Engineer: The target is the cupin type-1 domain of legumin A from Gossypium hirsutum.

Target sequence: ENLADPERADIFNPQAGRISTLNRFNLPILQRLELSAERGVLYNRAGLIPQWNVNAHKILYMLRGCARVQVVNHNGDAVFDDNVEQGQLLTVPQNFAFMKQAGNEGAEWISFFTNSEATNTPMAGSVSFMRALPEEVVAASYQVSREDAR

Starting binder: MKVTLKQALKYSKKLRKELAKHKKQAYKGEYVKNKSKAKESHKLFKLFNKFAAQEIKELGLEQFSEFYTWSDDN

Here is the predicted structure of the unmutated complex.
């Protein structure tokens, strides 16, 4: 249940996007600040699976493009479901689930988390993010990775 | 225009307090999309980004250079 593995926070999919993480292990001063950071890119119409942060609040700033973001509280109620566009800021409380799907021009964001080793957990409860998502969301994430041009 | 460690520590505490204040009472999404309602969070976000950019540049961590190229006040 504890998924605090900072070296596994980086995610790269050449067809969907990337996420880079700063935390107390690669920028030690962040331990004193009790913060970590994330910079992410989703390509056109790519998305992230539903997940939640077990130990930190998140503040996200959209740097470029837009994404549809859903935030769901611990009772399962959607408390936010809207586009977040360039220049807009979104806060996601600890333990609220969120998912994000980039628009037609993709999305790029930066987030700060109120923990120097912020830990995201997939809603499926395992390290395999892909097996619990609705097939259309999984297909959007994987479709850009198919390379068979025949 | 440098952000000191003491300032960054002060701002970290303010950010936590602000987010905890809004967690259960008023989170309906509205304050995060309205810049004037999220003014303190915006200010803190920009200051942390500037501090992180300063540290990345000072330490020569070029693999993270994209964190600081966005800064308003390089």
């Amino acid at each position: 249940e504890n998924l605090a593995d900072p070296e596994r926070a980086d995610i790269f999919n050449p067809q969907a996007g990337r996420i880079s993480t700063l935390n107390r292990f690669n920028l030690p001063i962040l331990q004193r600040l009790e913060l970590s950071a994330e910079r992410g890119v989703l390509y056109n119409r790519a998305g992230l699976i539903p997940q939640w942060n077990v130990n930190a609040h998140k503040i996200l700033y959209m740097l470029r493009g837009c994404a549809r973001v859903q935030v769901v509280n611990h009772n399962g109620d959607a408390v936010f479901d809207d586009n977040v566009e360039q220049g807009q800021l979104l806060t996601v409380p600890q333990n609220f689930a969120f998912m994000k799907q980039a628009g037609n021009e993709g999305a790029e964001w930066i987030s700060f988390f109120t923990n120097s080793e912020a830990t995201n957990t997939p809603m499926a409860g395992s390290v395999s993010f892909m097996r619990a998502l609705p097939e259309e969301v999984v297909a959007a994430s994987y479709q850009v990775s198919r390379e068979d041009a025949r | 225009m440098k952000v000191t460690l003491k300032q960054a520590l002060k701002y970290s505490k303010k950010l936590r307090k602000e987010l905890a204040k809004h967690k259960k009472q008023a989170y309906k999404g509205e304050y995060v999309k309205n810049k004037s309602k999220a003014k303190e969070s915006h200010k803190l976000f920009k200051l942390f980004n500037k501090f992180a950019a300063q540290e990345i540049k000072e330490l020569g961590l070029e693999q993270f250079s994209e964190f600081y190229t966005w800064s308003d006040d390089n």

Analyst: All structures and outcomes here are computed predictions, not measurements.

Engineer: Rate the binder swap H42I, in helix 2.

Analyst: The starting binder has no reliable placement, so His42's contacts are unknown, but the swap is predicted to be beneficial. Ile42 rests against target Tyr61 and Leu89, a greasy patch that probably suits it better than polar histidine. This becomes the working design.

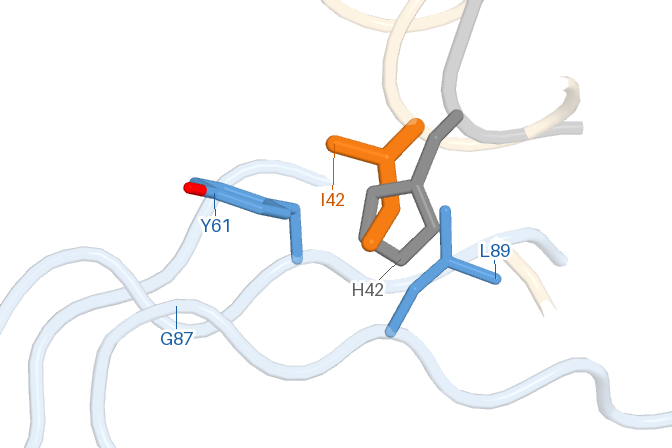
H42I beside target Tyr61 and Leu89, with the old side chain gray, the new one orange and target residues blue. In every panel, a dashed line is a polar contact in that particular model; the text follows the consensus of the predictions, so the two can differ.

Engineer: Would L19I+F45M leave binding unaffected? Leu19 in helix 1 touches target His57, Ile59, Thr91 and Thr114; Phe45 in helix 2 touches Ile59, Tyr61 and Ile110 through Phe112.

Analyst: No, predicted binding rises sharply, and both swaps stay. Ile19 keeps target Ile59 and Thr114, while Met45 keeps Ile59, Tyr61 and Phe112. Binder Leu9, Leu15 and Arg16 gain contacts. Flexible methionine may let the helices settle closer, but neither swap can take sole credit.

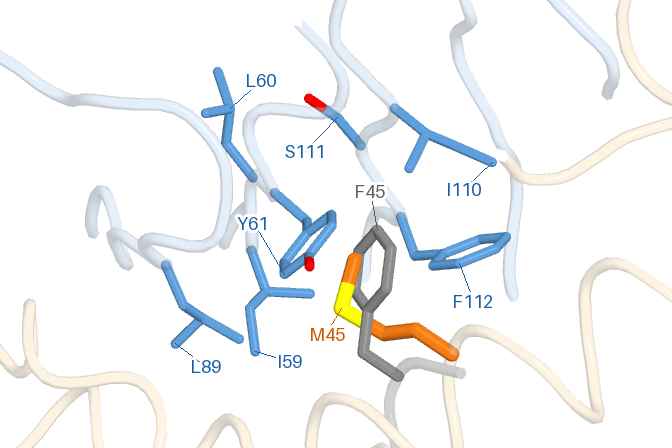
F45M among target Ile59, Tyr61, Ile110 and Phe112.

Engineer: Does A52I damage the interface? Ala52 in helix 2 only grazes target Leu22 and Leu27.

Analyst: No, it benefits modelled binding and joins the working design. Ile52 reaches target Phe112, probably filling hydrophobic space that alanine leaves empty, although binder Glu55 and Asp72 lose some packing.

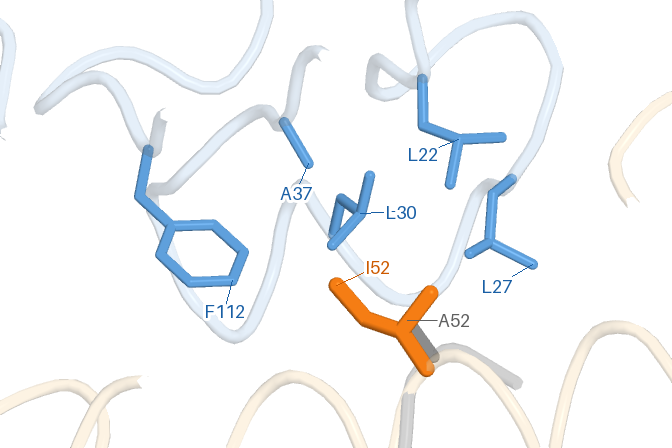
A52I near target Leu22, Leu27 and Phe112.

Engineer: What would you expect from F67Y? Phe67, in the binder's tail loop, lies against target Ser20, Leu22, Ala37 through Arg39, and Ile110.

Analyst: Expect roughly unchanged binding, so Phe67 stays. Tyrosine keeps most of that packing and adds hydrogen bonds to the target backbone, which may only repay the cost of taking its hydroxyl out of water.

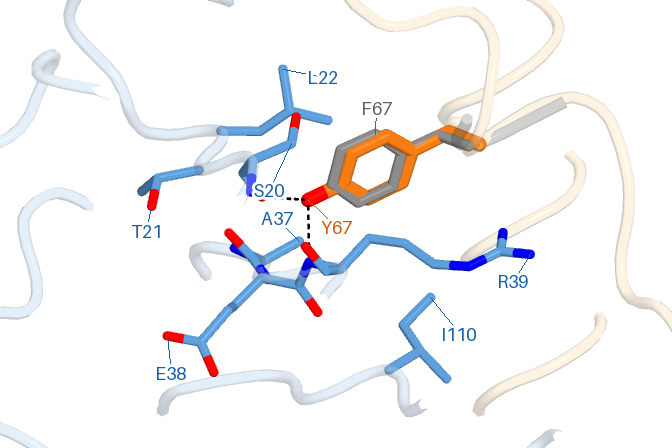
F67Y beside target Ser20, Leu22 and Ala37 through Arg39.

Engineer: Rate L5E+F67D+W70F. Besides Phe67, this replaces Leu5 in helix 1, which touches target Ile29, and the tail's Trp70, which touches target Tyr61, Leu63 and Ile110.

Analyst: Harmful, the prediction says. Glu5 and Asp67 form salt bridges with target Arg32 and Arg8 respectively, but Asp67 leaves the ring's patch and Phe70 loses target Tyr61. Lost tail packing may be responsible, though the swaps are entangled.

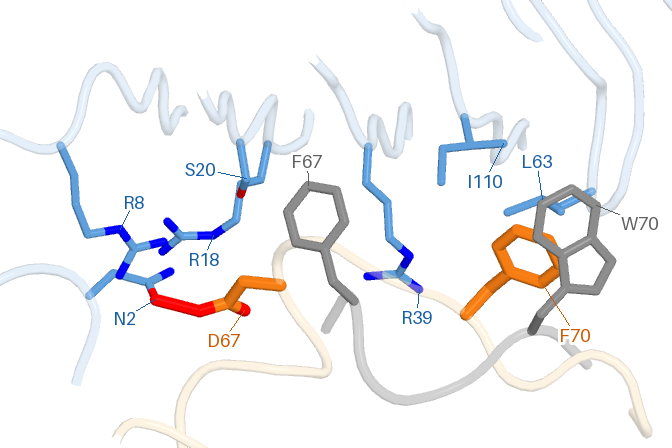
F67D+W70F near target Arg8, Leu63 and Ile110, with the old binder overlaid on the new pose.

Engineer: Would M45W+N74T leave binding unaffected? Met45 sits on target Ile59, Tyr61 and Phe112; the binder's terminal Asn74 has no lasting contact.

Analyst: No, predicted binding drops. Trp45 gains target Ile110 but loses Ile59, and binder Leu15 comes off target Phe112. Thr74 remains free, so tryptophan's bulk is the likelier cause, though it isn't isolated.

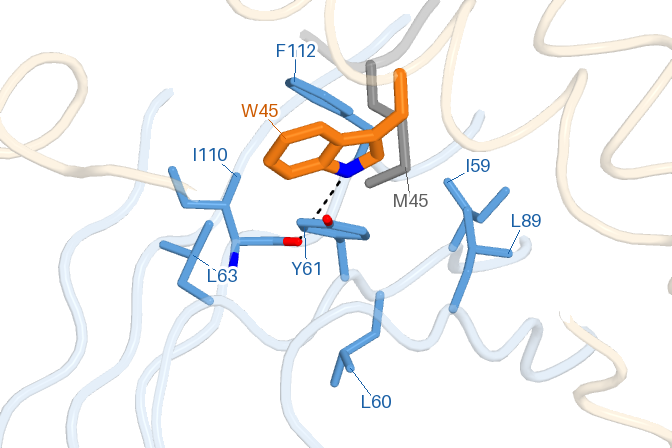
M45W among target Ile59, Tyr61, Ile110 and Phe112.

Engineer: Does L5S+R16P damage the interface? Leu5 meets target Ile29. Arg16, also in helix 1, touches target Leu35, pairs with Glu34's charge and hydrogen-bonds to the Glu34 and Thr114 backbones.

Analyst: Yes, modelled binding suffers. Neither new residue holds a contact, and binder Ser12 loses its hydrogen bond to target Leu33. Proline lacks a backbone amide hydrogen and may distort the helix.

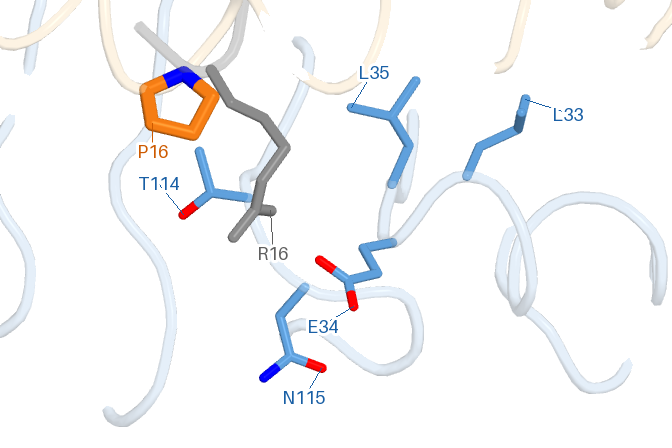
R16P near target Glu34, Leu35 and Thr114.

Engineer: What would you expect from Y31N? Tyr31, in the loop between the helices, touches target Val79, Phe80 and Leu90.

Analyst: Expect similar binding, so it isn't kept. Asn31 gives up target Val79 but hydrogen-bonds to Thr91's backbone, plausibly an even trade.

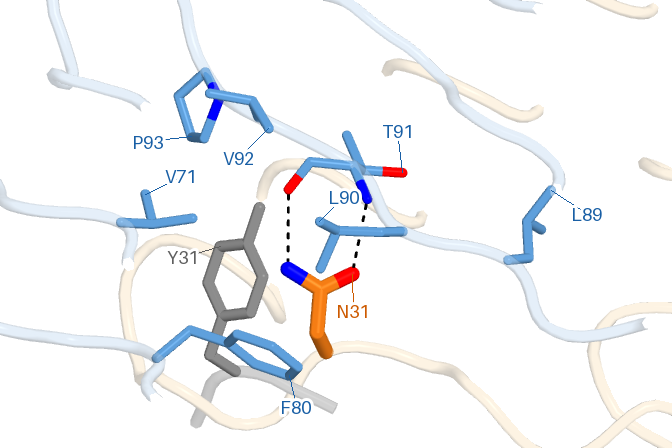
Y31N beside target Phe80, Leu90 and Thr91.

Engineer: Rate Y27F+E66N. Tyr27 in helix 1 touches target Pro93 and Phe96. The tail's Glu66 forms a salt bridge with target Arg18 and hydrogen bonds with Ser20 and Arg39.

Analyst: Predicted to be neutral, so the working design stands. Phe27 keeps target Phe96, and Asn66 keeps the hydrogen bonds without the salt bridge, suggesting that charge is dispensable.

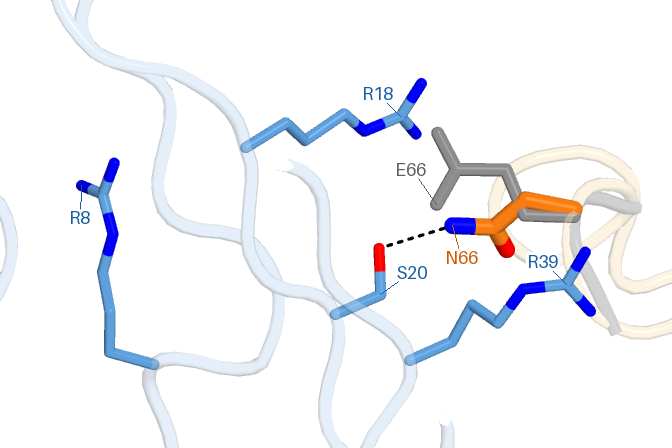
E66N near target Arg18, Ser20 and Arg39.

Engineer: Would F67D alone leave binding unaffected? It removes the ring lying against target Leu22, Ala37 and their neighbours.

Analyst: No, computed binding drops. Asp67 pairs with target Arg8 and Arg18 but sits near the like-charged Asp10, and binder Phe64 loses packing. The charge probably draws the tail off its hydrophobic patch.

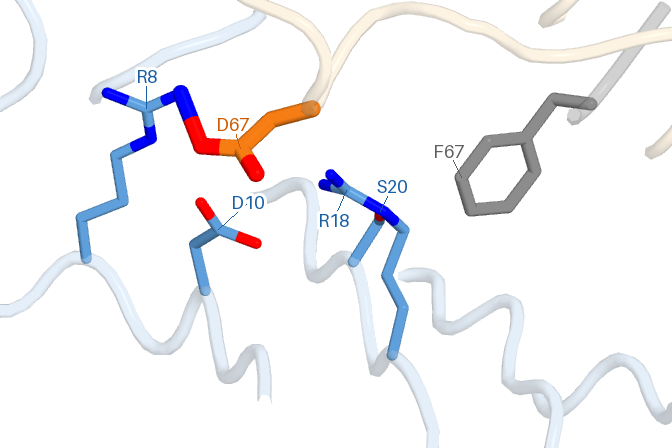
F67D near target Arg8, Asp10 and Arg18, with the old binder overlaid on the new pose.

Engineer: Does K23V+F48L+F67W damage the interface? Lys23 in helix 1 hydrogen-bonds to target His57 and touches Pro93. Phe48 in helix 2 meets target Leu30, Leu33, Leu35 and Phe112, and binder Phe67 covers its usual patch.

Analyst: No, predicted binding benefits, and this variant becomes the working design. Val23 touches target His57 and Pro93, Leu48 retains only Phe112, and Trp67 covers the old patch except Ile110, which binder Met45 picks up. These contacts don't explain the gain or single out a swap.

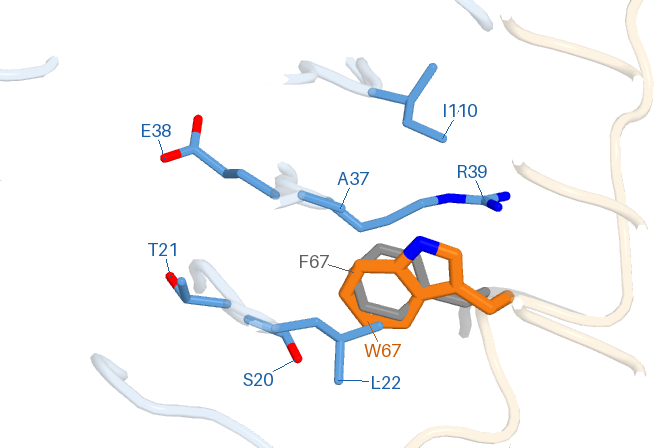
F67W beside target Ser20, Leu22 and Ala37 through Arg39.

Engineer: What would you expect from Y27M+K33L+W67T? Tyr27 now touches target Phe96, and Trp67 sits as you described. Loop residue Lys33 meets target Phe80 and Asn83 and forms a salt bridge with Asp82.

Analyst: Expect little change in binding; none is kept. Met27 touches target Pro93 and Phe96, Leu33 bonds backbone to backbone with Leu89, and Thr67 holds Ser20 and Arg39. Gains around the connecting loop may offset the lost ring.

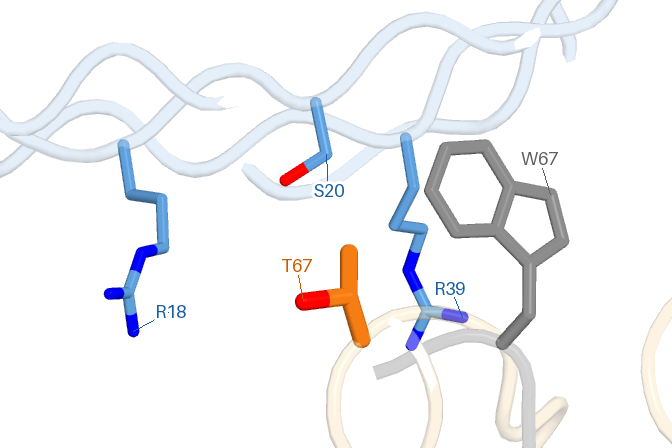
W67T near target Ser20 and Arg39, with the old binder overlaid on the new pose.

Engineer: Rate F51V. Phe51 in helix 2 leans on target Ile29 and Leu33.

Analyst: Neutral in the prediction, so Phe51 stays. Valine only brushes those residues, but binder Ile52, Glu55 and Ile56 reach target Leu27, perhaps compensating.

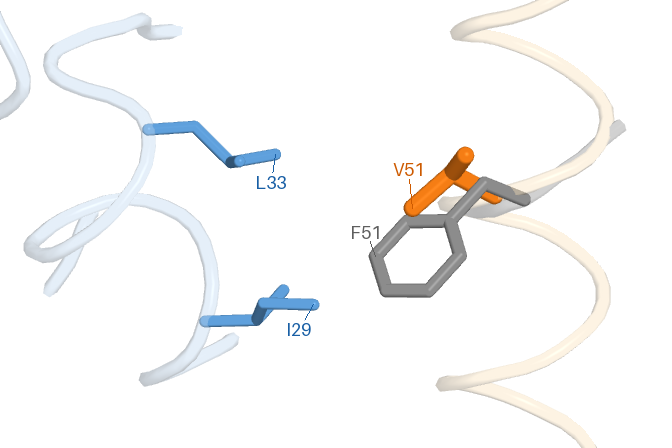
F51V beside target Ile29 and Leu33.

Engineer: Would R16H leave binding unaffected? Arg16 still engages target Glu34 and Thr114.

Analyst: Yes, modelled binding is essentially unaffected, and Arg16 stays. Histidine touches target Glu34, Leu35 and Thr114 and keeps the bond to Glu34's backbone. The lost salt bridge apparently matters little.

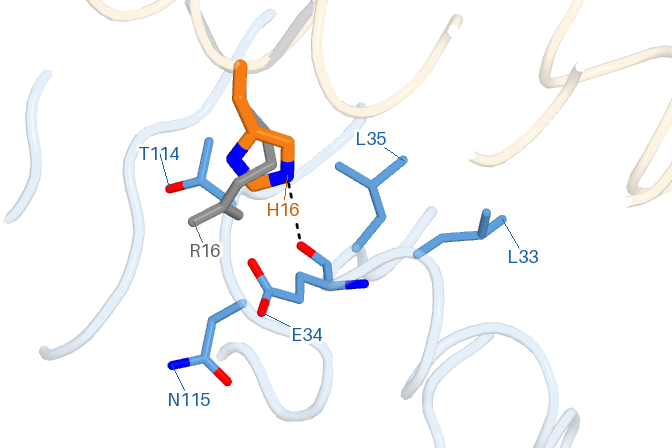
R16H near target Glu34, Leu35 and Thr114.

Engineer: Does W67F+T69E damage the interface? Trp67 covers target Ser20, Leu22 and Ala37 through Arg39, and binder Thr69's backbone bonds to that arginine.

Analyst: No, predicted binding holds, though neither swap is kept. Phe67 covers the same residues, and Glu69 keeps the bond, presumably because it needs no particular side chain.

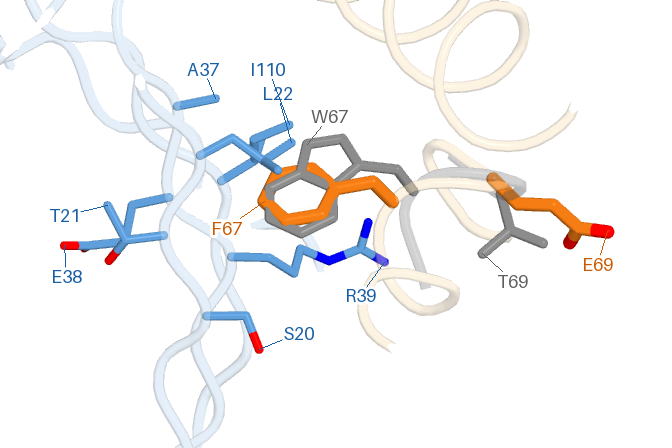
W67F+T69E beside target Leu22, Ala37 and Arg39.

Engineer: What would you expect from L15K+R16P? In helix 1, Leu15 touches target Phe112, while Arg16 holds target Glu34 and Thr114.

Analyst: Expect much weaker binding. Neither replacement keeps a stable contact. Lysine puts charge where leucine meets a hydrophobic ring, and proline may bend the helix; their shares can't be separated.

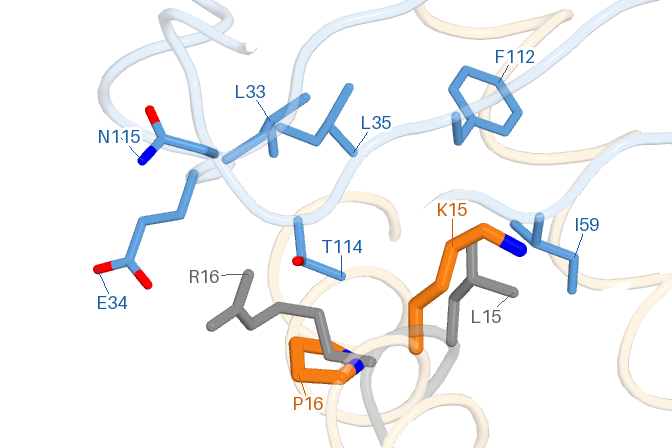
L15K+R16P near target Glu34, Phe112 and Thr114.

Engineer: Rate R16G, which removes the side chain touching target Glu34 and Thr114.

Analyst: Predicted to be neutral, so the working design stands. Gly16 makes no lasting contact either. That suggests the proline variants suffer from backbone distortion or their accompanying swaps more than from losing arginine.

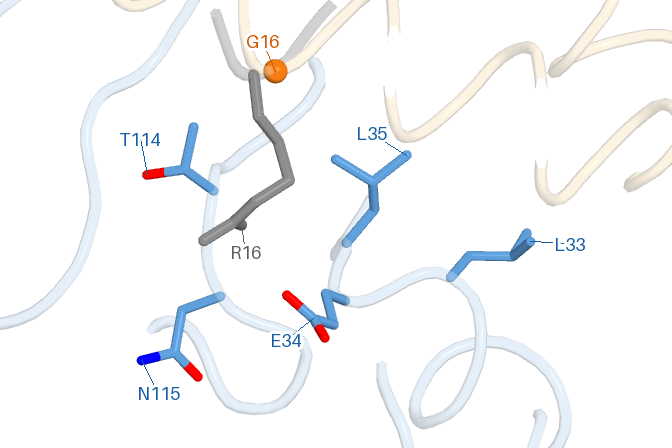
R16G near target Glu34, Leu35 and Thr114.

Engineer: Would A26W leave binding unaffected? Ala26 in helix 1 touches target Pro93.

Analyst: Yes, computed binding is about level, so Ala26 stays. Trp26 adds target Val71, Val79 and Phe96 and bonds to Thr91's backbone. Binder Tyr31 loses Val79, however, so the new packing may partly just replace the old.

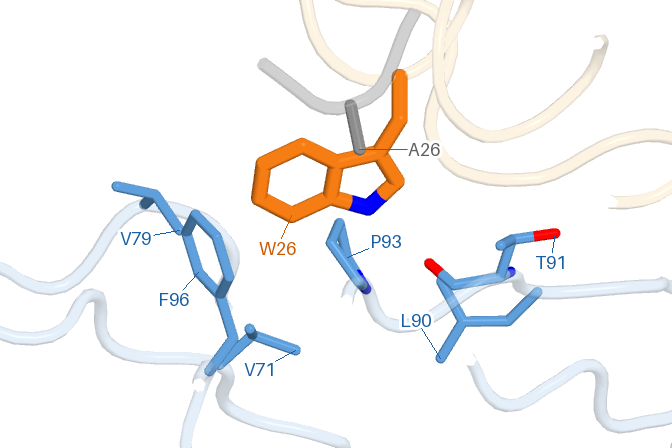
A26W among target Val71, Val79, Thr91, Pro93 and Phe96.

Engineer: Which design is best overall?

Analyst: The one carrying L19I+K23V+H42I+F45M+F48L+A52I+F67W. It has a confidently modelled interface and is predicted to bind far better than the start.

Its sequence: MKVTLKQALKYSKKLRKEIAKHVKQAYKGEYVKNKSKAKESIKLMKLLNKFIAQEIKELGLEQFSEWYTWSDDN

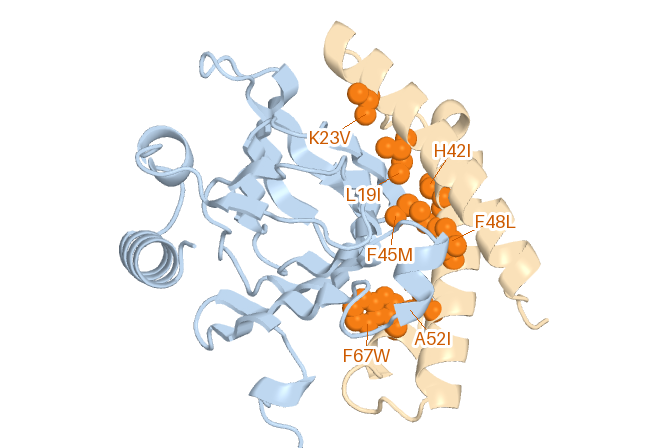
The final complex, with the target pale blue, the binder pale orange and side chains that differ from the start as orange spheres.

Engineer: What does this target want from a binder?

Analyst: The predictions favor medium-sized hydrophobic side chains against its strands: binder Ile42 on target Tyr61, Ile52 on Phe112 and, judged as a pair, Ile19 and Met45 around Ile59. Binder Leu15 also lies on Phe112 and seems worth preserving. Val23, Leu48 and Trp67 are supported only as a group.

In the tail, position 67 accepts phenylalanine, tyrosine or tryptophan against target Leu22 and Ala37, and even threonine alongside other swaps. Binder positions 16, 26, 31 and 51 tolerate substantial change, and extra polar contacts don't reliably help. The predictions argue against aspartate at 67 and, from combined swaps only, against tryptophan at 45, lysine at 15 and proline at 16.